Side-chain swaps in a minibinder against a PerC family regulator

Target, a PerC family transcriptional regulator from Citrobacter werkmanii: MMSTSQAIICFLKQSIGEFYSAREISELNDLRLSRVHSTLSRLKKTGCIVVIGERTNYRFSYGNQPDTEKDMNTQKITLKMTLAEQLEQKGFYRRAASVWGEALRFAVNNESQRKMLVRRQEKAIQMGCYKNKYIHNL

Starting binder, 63 residues: SRLERVMADLERLQAQQRAVYEQIKRVGGGGRERRRLLKEFRRISRLITAQMERVEEAIREAQ

Predicted starting complex, target first:
Amino acid sequence: MMSTSQAIICFLKQSIGEFYSAREISELNDLRLSRVHSTLSRLKKTGCIVVIGERTNYRFSYGNQPDTEKDMNTQKITLKMTLAEQLEQKGFYRRAASVWGEALRFAVNNESQRKMLVRRQEKAIQMGCYKNKYIHNL
Amino acid sequence: SRLERVMADLERLQAQQRAVYEQIKRVGGGGRERRRLLKEFRRISRLITAQMERVEEAIREAQ
């Protein structure tokens, strides 16, 4: 049983890098449009979703990196980022760091994206070190 | 490797869903064909959710 927020986030995570309008999200997921509008407004404020476009034509995706390129590497990076984030949510920081590293291999010729991926990998490694140190000292 | 296979399957499902989405965009109005495509889109969404869980399992097993 999912809230509207959980349903929208789950759906957007399935297609990282794709952008959907509120009407499309409503129709594709059989959700009431008014609820989708209010939920997207809240998710925008919390920073969980990326919004692009203009006032009457906003489109929405999960995360903070809009995919304006439709090549294979961009899709692989998006997929790897989704998996790494899921692993982090479950506390599997070493595994997440490995997946962040895999995403980095596809970020050819995009220095800004490479820096972001390295930062996420380093953070996951650090979180893994804190978790192991804390458990060990207990 | 199993991880490579389960990820390839996920990518295949995502490509299928994108193709259905593009068909939905081409079909105007609220006809029977559009409703069929919407059902197909939702069916693929459920498969993608299940496949993402299999990817998580494969990653866990690879450690």

The site centres on target F11, Q14 and L28, bordered by E18, Y20, E24, E27 and D30, with L79 and K80 further along the chain. The binder meets it with two helices, the first contributing M7, Q14, R18 and Y21, and the second R34, L38, F41, R42, S45, I48, T49 and M52. Both chains have a glutamine at position 14. All structures and outcomes described here are computed, and none comes from an assay. Each round modifies the current lead and is compared with it.

In round 1, Y21H and I48L together are predicted to boost binding. Binder H21, like the tyrosine, lies against target Y20 and L28 and hydrogen-bonds to E24, though it no longer packs against E24. Binder L48 rests on target Q14 as the isoleucine did, and binder R18 adds packing with target E18. Neither swap can be credited alone, and both are carried forward.

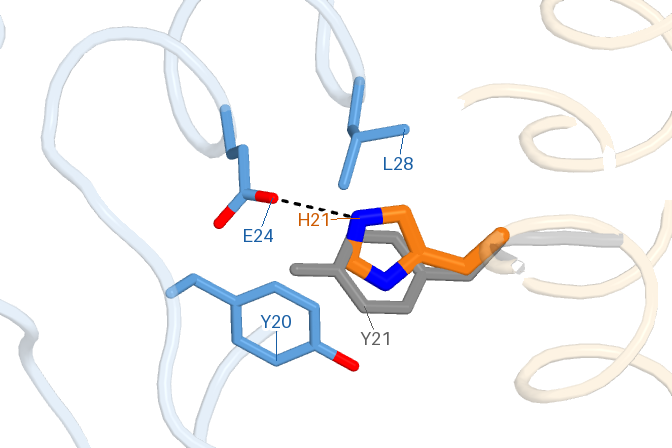
Y21H beside target Y20, E24 and L28, with the old side chain in gray, the new one in orange and target residues in blue. Each close-up shows one of several predicted models, with close polar atoms joined by dashes; the text follows the consensus of the predictions, so the two can differ.

Round 2 brings I59Q, which is predicted to be beneficial. Neither side chain at this second-helix position makes a steady contact with the target. The pose shifts, and binder R18 loses its salt bridge to target E18, so the contacts do not explain the gain. Q59 joins the current lead.

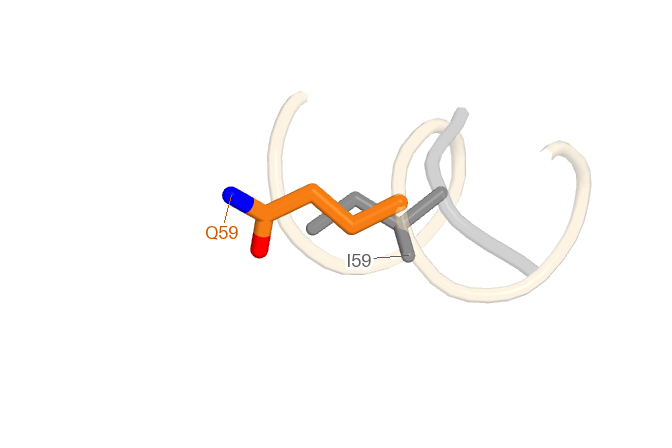
I59Q, with no target residue close enough to be drawn.

F41L, in round 3, is predicted to be severely damaging. The binder's phenylalanine sits against target F11 and L28, whereas the leucine variant cannot be placed on the target with confidence. This hydrophobic patch probably needs the breadth of an aromatic ring.

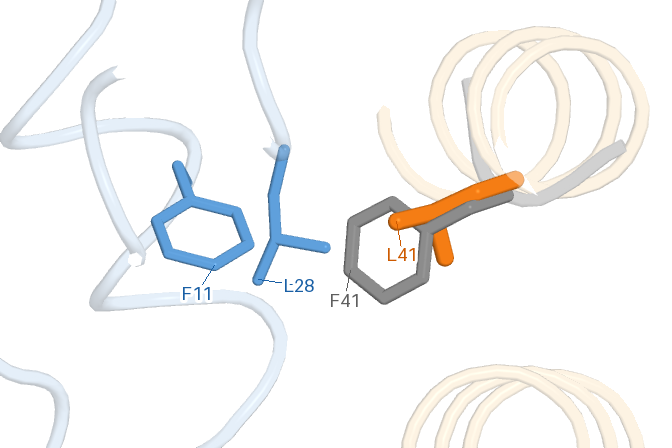
F41L beside target F11 and L28, with the variant laid onto the earlier pose.

In round 4, R34I is predicted to diminish binding. Binder R34 forms a salt bridge with target E27, while isoleucine, short and uncharged, finds no lasting partner. The bridge from binder R18 to target E18 returns but apparently does not compensate, and R34 stays.

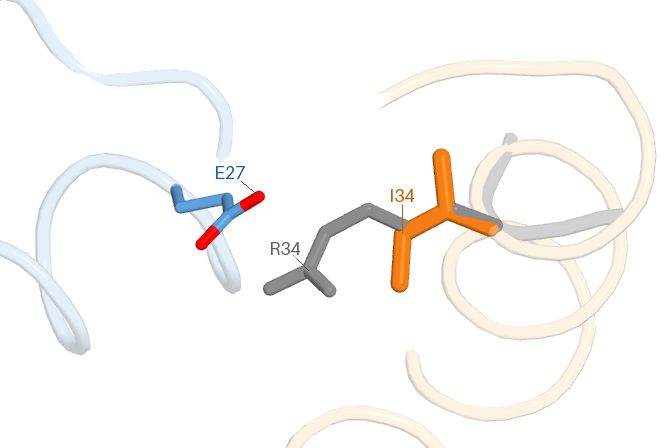
R34I beside target E27.

Round 5 tests L48Q, which is predicted to be strongly deleterious. The binder's leucine packs against target Q14, but glutamine only grazes it. As the pose moves, binder Q17 loses a hydrogen bond that it makes to target S15 in the current lead, and binder R18 loses its packing with target E18. Although target Q14 is polar, it seems to favor a nonpolar neighbour here.

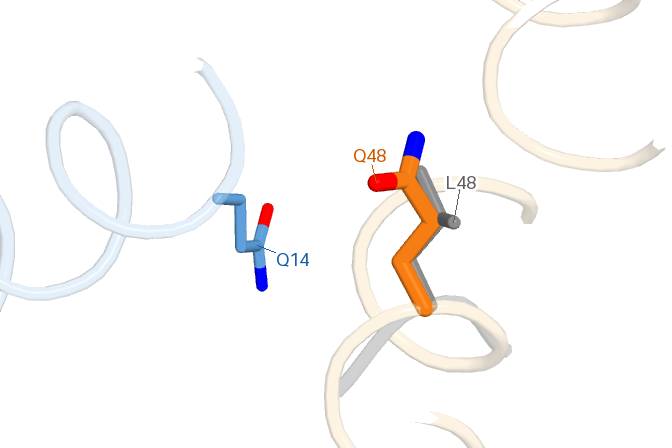
L48Q beside target Q14.

The binder swap Q14N, in round 6, is predicted to be damaging. Binder Q14 hydrogen-bonds to the backbone of target Q14. Asparagine has the same amide on a chain one carbon shorter and makes only glancing contact, which suggests that reach matters. The pose also changes, and the bond from binder Q17 to target S15 is lost.

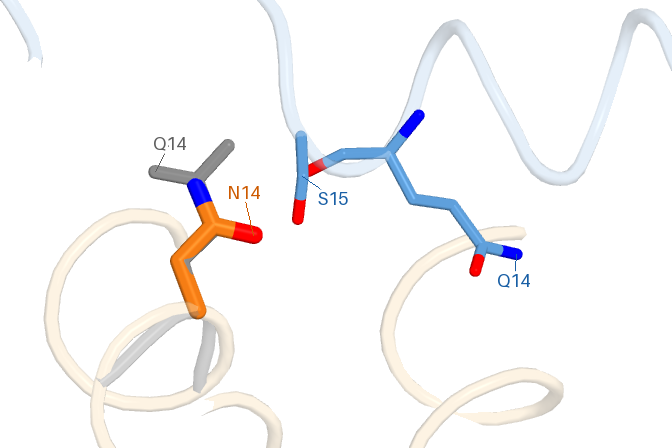
Binder Q14N beside target Q14 and S15.

In round 7, Q14L at the same binder position is predicted to diminish binding sharply. Leucine cannot make the side-chain hydrogen bond and scarcely meets target Q14, and binder R18 stops packing against target E18. With round 6, this implies a need for both a polar tip and enough length to deliver it.

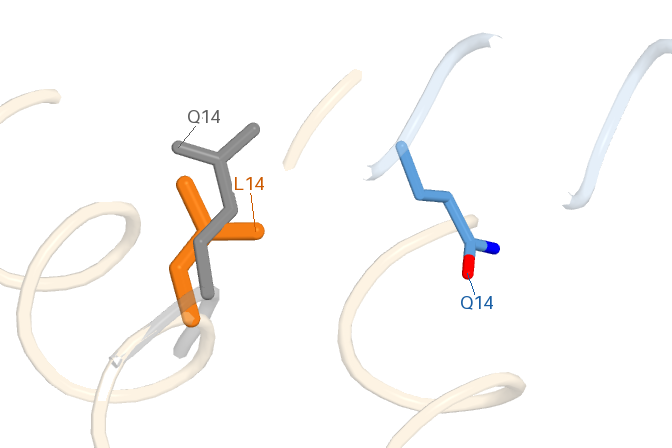
Binder Q14L beside target Q14.

Q17F, the swap in round 8, is predicted to be highly deleterious. On the first helix, binder Q17 hydrogen-bonds to target Q14 and S15, and phenylalanine trades these bonds for packing against target F11 and Q14. The pose shifts, costing binder Q14 its bond to the target backbone and binder R18 its packing with target E18. The added nonpolar contact appears to be a poor substitute for the polar network.

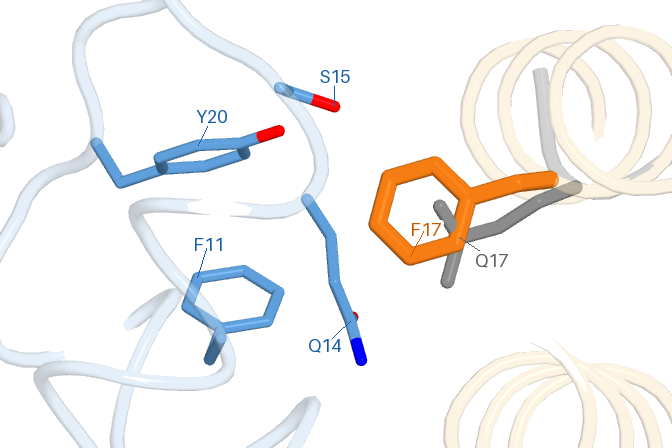
Q17F beside target F11, Q14, S15 and Y20.

Round 9 introduces Q17I, which is predicted to be very damaging. Isoleucine gives up the hydrogen bonds to target Q14 and S15 and holds no steady contact in the altered pose. Two differently shaped nonpolar residues thus fare alike, pointing to the missing hydrogen bonds as a common cause.

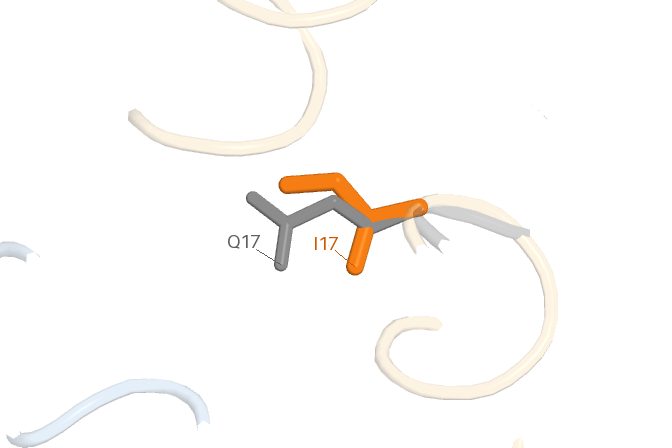
Q17I, with no target residue close enough to be drawn.

In round 10, R18D is predicted to diminish binding greatly. Binder R18 lies against target E18, so the swap brings one carboxylate close to another, and the binder changes pose. Charge repulsion is the likely reason, perhaps compounded by the loss of arginine's long packing surface.

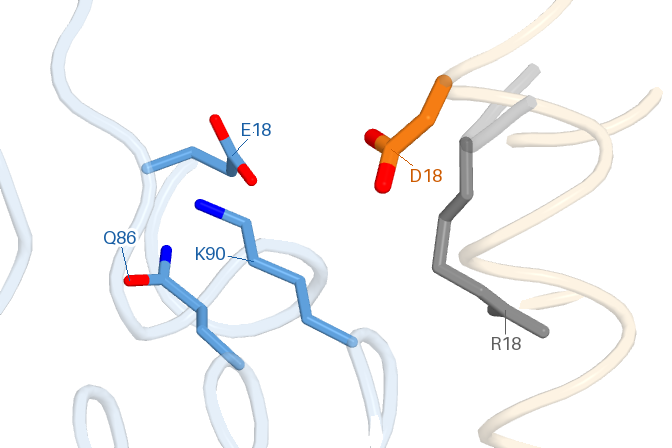
R18D beside target E18, Q86 and K90.

M52N, in round 11, is predicted to be deleterious. Binder M52 stretches across target K13 and Q14, which the shorter, polar asparagine only brushes. The pose shifts and binder R18 regains its salt bridge to target E18, but this seems not to make up for the lost packing.

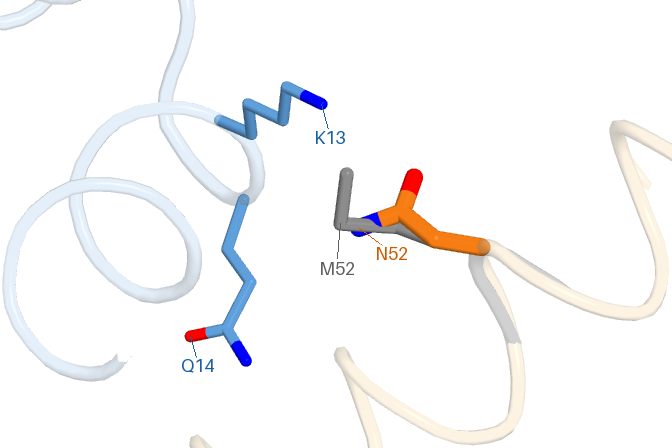
M52N beside target K13 and Q14.

Round 12 combines Q17F with L38G, and the pair is predicted to be severely damaging. No reliable placement of the binder emerges. The swaps remove the hydrogen-bonding group that serves target Q14 and S15, along with the leucine that covers target E27 and L28. Glycine also tends to destabilize helices, but Q17F alone already carries a large penalty, so the share due to L38G is unknown.

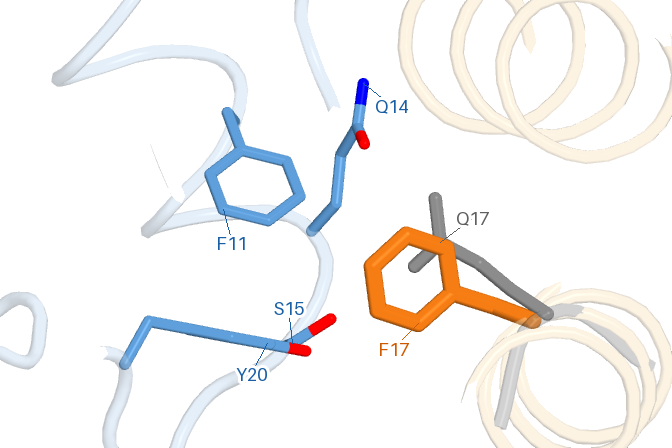
Q17F beside target F11, Q14, S15 and Y20, with the variant laid onto the earlier pose.

In round 13, E22Q with M52W is predicted to diminish binding. Binder position 22 has no steady target contact before or after. Binder W52 keeps target Q14, leaves K13 and reaches M72 and Q75. In the shifted pose, binder S1, L3 and E4 meet target Q86, T82 and L83, respectively, while binder Q14 and S45 lose their hydrogen bonds with target Q14. The bulky ring may trade central contacts for peripheral ones, although the two swaps are not separated.

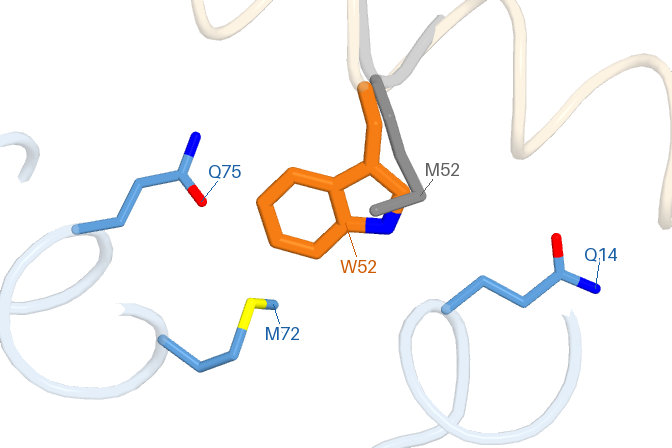
M52W beside target Q14, M72 and Q75.

L48F, in round 14, is predicted to be strongly deleterious. Phenylalanine still rests on target Q14, but the pose moves and binder M52 comes away from target K13 and Q14, even as the salt bridge from binder R18 to target E18 reappears. Taken with L48Q, this suggests that position 48 needs a moderately sized aliphatic side chain that leaves room for M52.

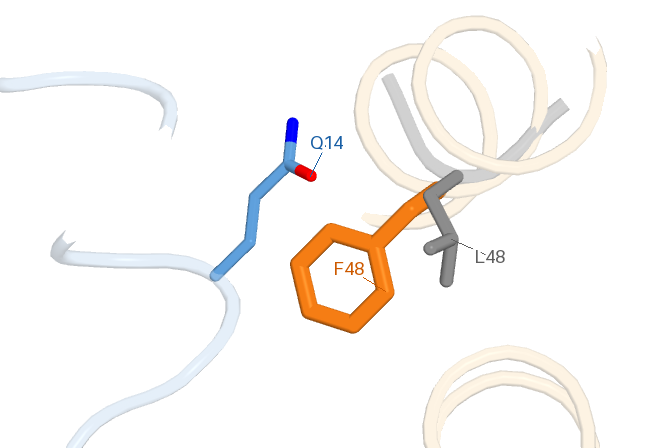
L48F beside target Q14.

Round 15 makes the swap F41V, which is predicted to diminish binding drastically. As with leucine, the model offers no trustworthy arrangement of the complex. Valine is smaller still and presumably cannot span target F11 and L28 as the binder's phenylalanine does.

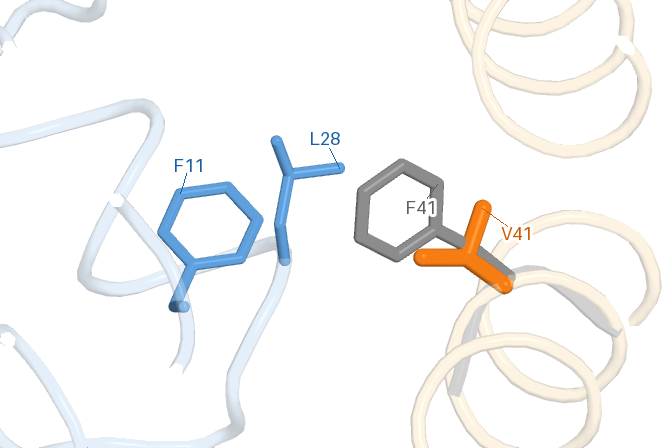
F41V beside target F11 and L28, with the variant laid onto the earlier pose.

In round 16, Q17R is predicted to be advantageous. Binder R17 preserves the hydrogen bonds to target Q14 and S15 and adds packing against target F11, while binder R18 recovers its salt bridge with target E18. Arginine probably suits this spot because its long chain offers packing surface without sacrificing the polar tip that phenylalanine and isoleucine lack. R17 enters the current lead.

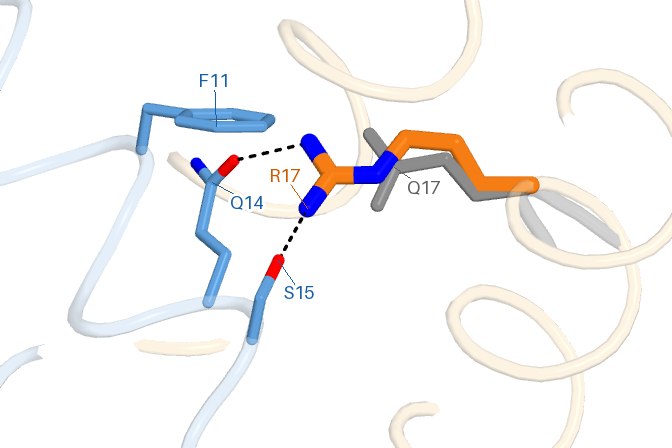
Q17R beside target F11, Q14 and S15.

S45R, in round 17, is predicted to be highly damaging. The hydrogen bond from the binder backbone at position 45 to target Q14 survives, and arginine adds packing with target F11 and N29 and a hydrogen bond to N29. These gains do not explain the outcome, but the accompanying change of pose suggests that a large side chain crowds this spot.

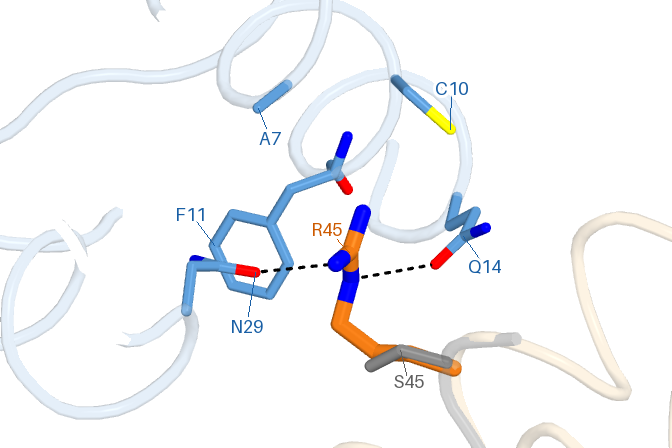
S45R beside target A7, C10, F11, Q14 and N29.

In round 18, M7Y is predicted to be neutral. Binder M7 lies against target K76 and L79 in the current lead, whereas tyrosine has no steady contact in a shifted pose. This packing therefore appears to contribute little, and M7 is retained.

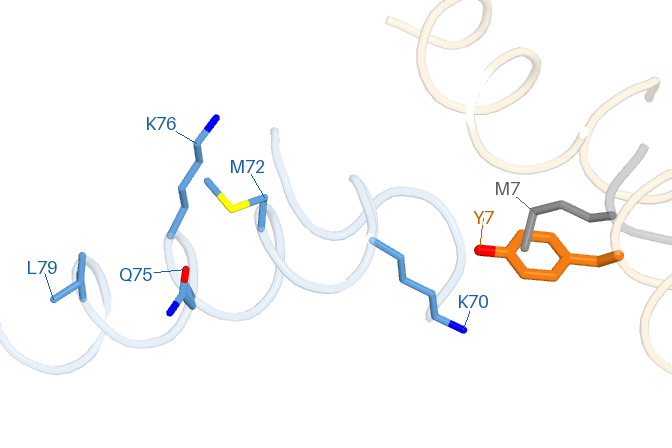
M7Y beside target K70, M72, Q75, K76 and L79.

Round 19 pairs I24V with Q59K, which together are predicted to be tolerated, with little change. Binder position 24 goes from skimming target L28 to skimming E27. In the current lead, binder Q59 now packs against and hydrogen-bonds to target Q75, and lysine keeps neither contact. That interaction may be dispensable, though the two swaps could offset each other. Neither is carried forward.

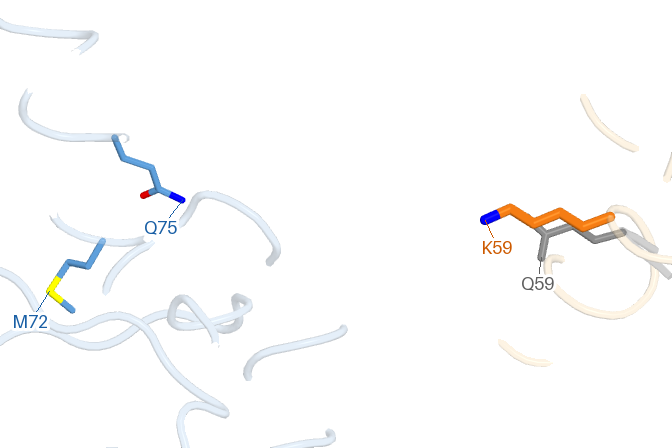
Q59K beside target M72 and Q75.

The best design overall is the lead from round 16, carrying Q17R, Y21H, I48L and I59Q. It has a confidently modelled interface and is predicted to bind far better than the starting design.

Final binder: SRLERVMADLERLQAQRRAVHEQIKRVGGGGRERRRLLKEFRRISRLLTAQMERVEEAQREAQ

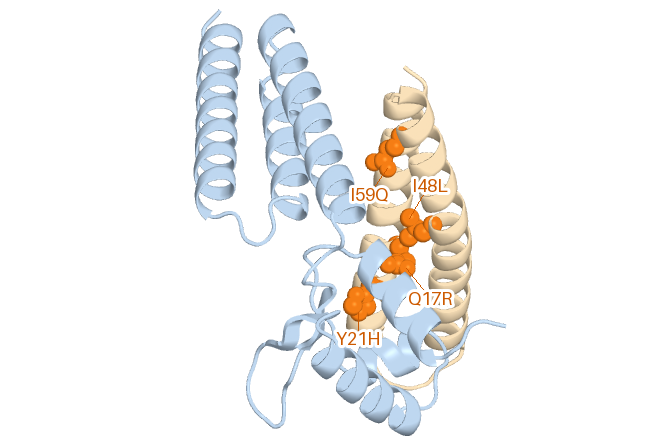
The final complex, with the target in pale blue, the binder in pale orange and side chains that differ from the start as orange spheres.

For this target, the predictions favor a large aromatic at binder position 41 over target F11 and L28, and a close-fitting set of residues around target Q14. On the first helix, that means glutamine at 14 and a long hydrogen-bonding side chain at 17, with arginine the best of those tried. On the second, it means a small residue at 45, a medium aliphatic one at 48 and methionine at 52. Arginines at binder positions 18 and 34 suit target E18 and E27. Binder H21, L38, R42 and T49 also line the modelled interface, but their separate contributions are untested. Position 7 appears more forgiving, and glutamine is preferred to isoleucine at 59 for reasons that remain unclear.

The predictions argue against smaller aliphatic residues at binder position 41, nonpolar ones at 14 or 17, shortened side chains at 14 or 52, and negative charge facing target E18. They also disfavor a polar residue at 48 and extra bulk at 45 or 48, and possibly at 52, where new contacts need not offset a disturbed fit around target Q14.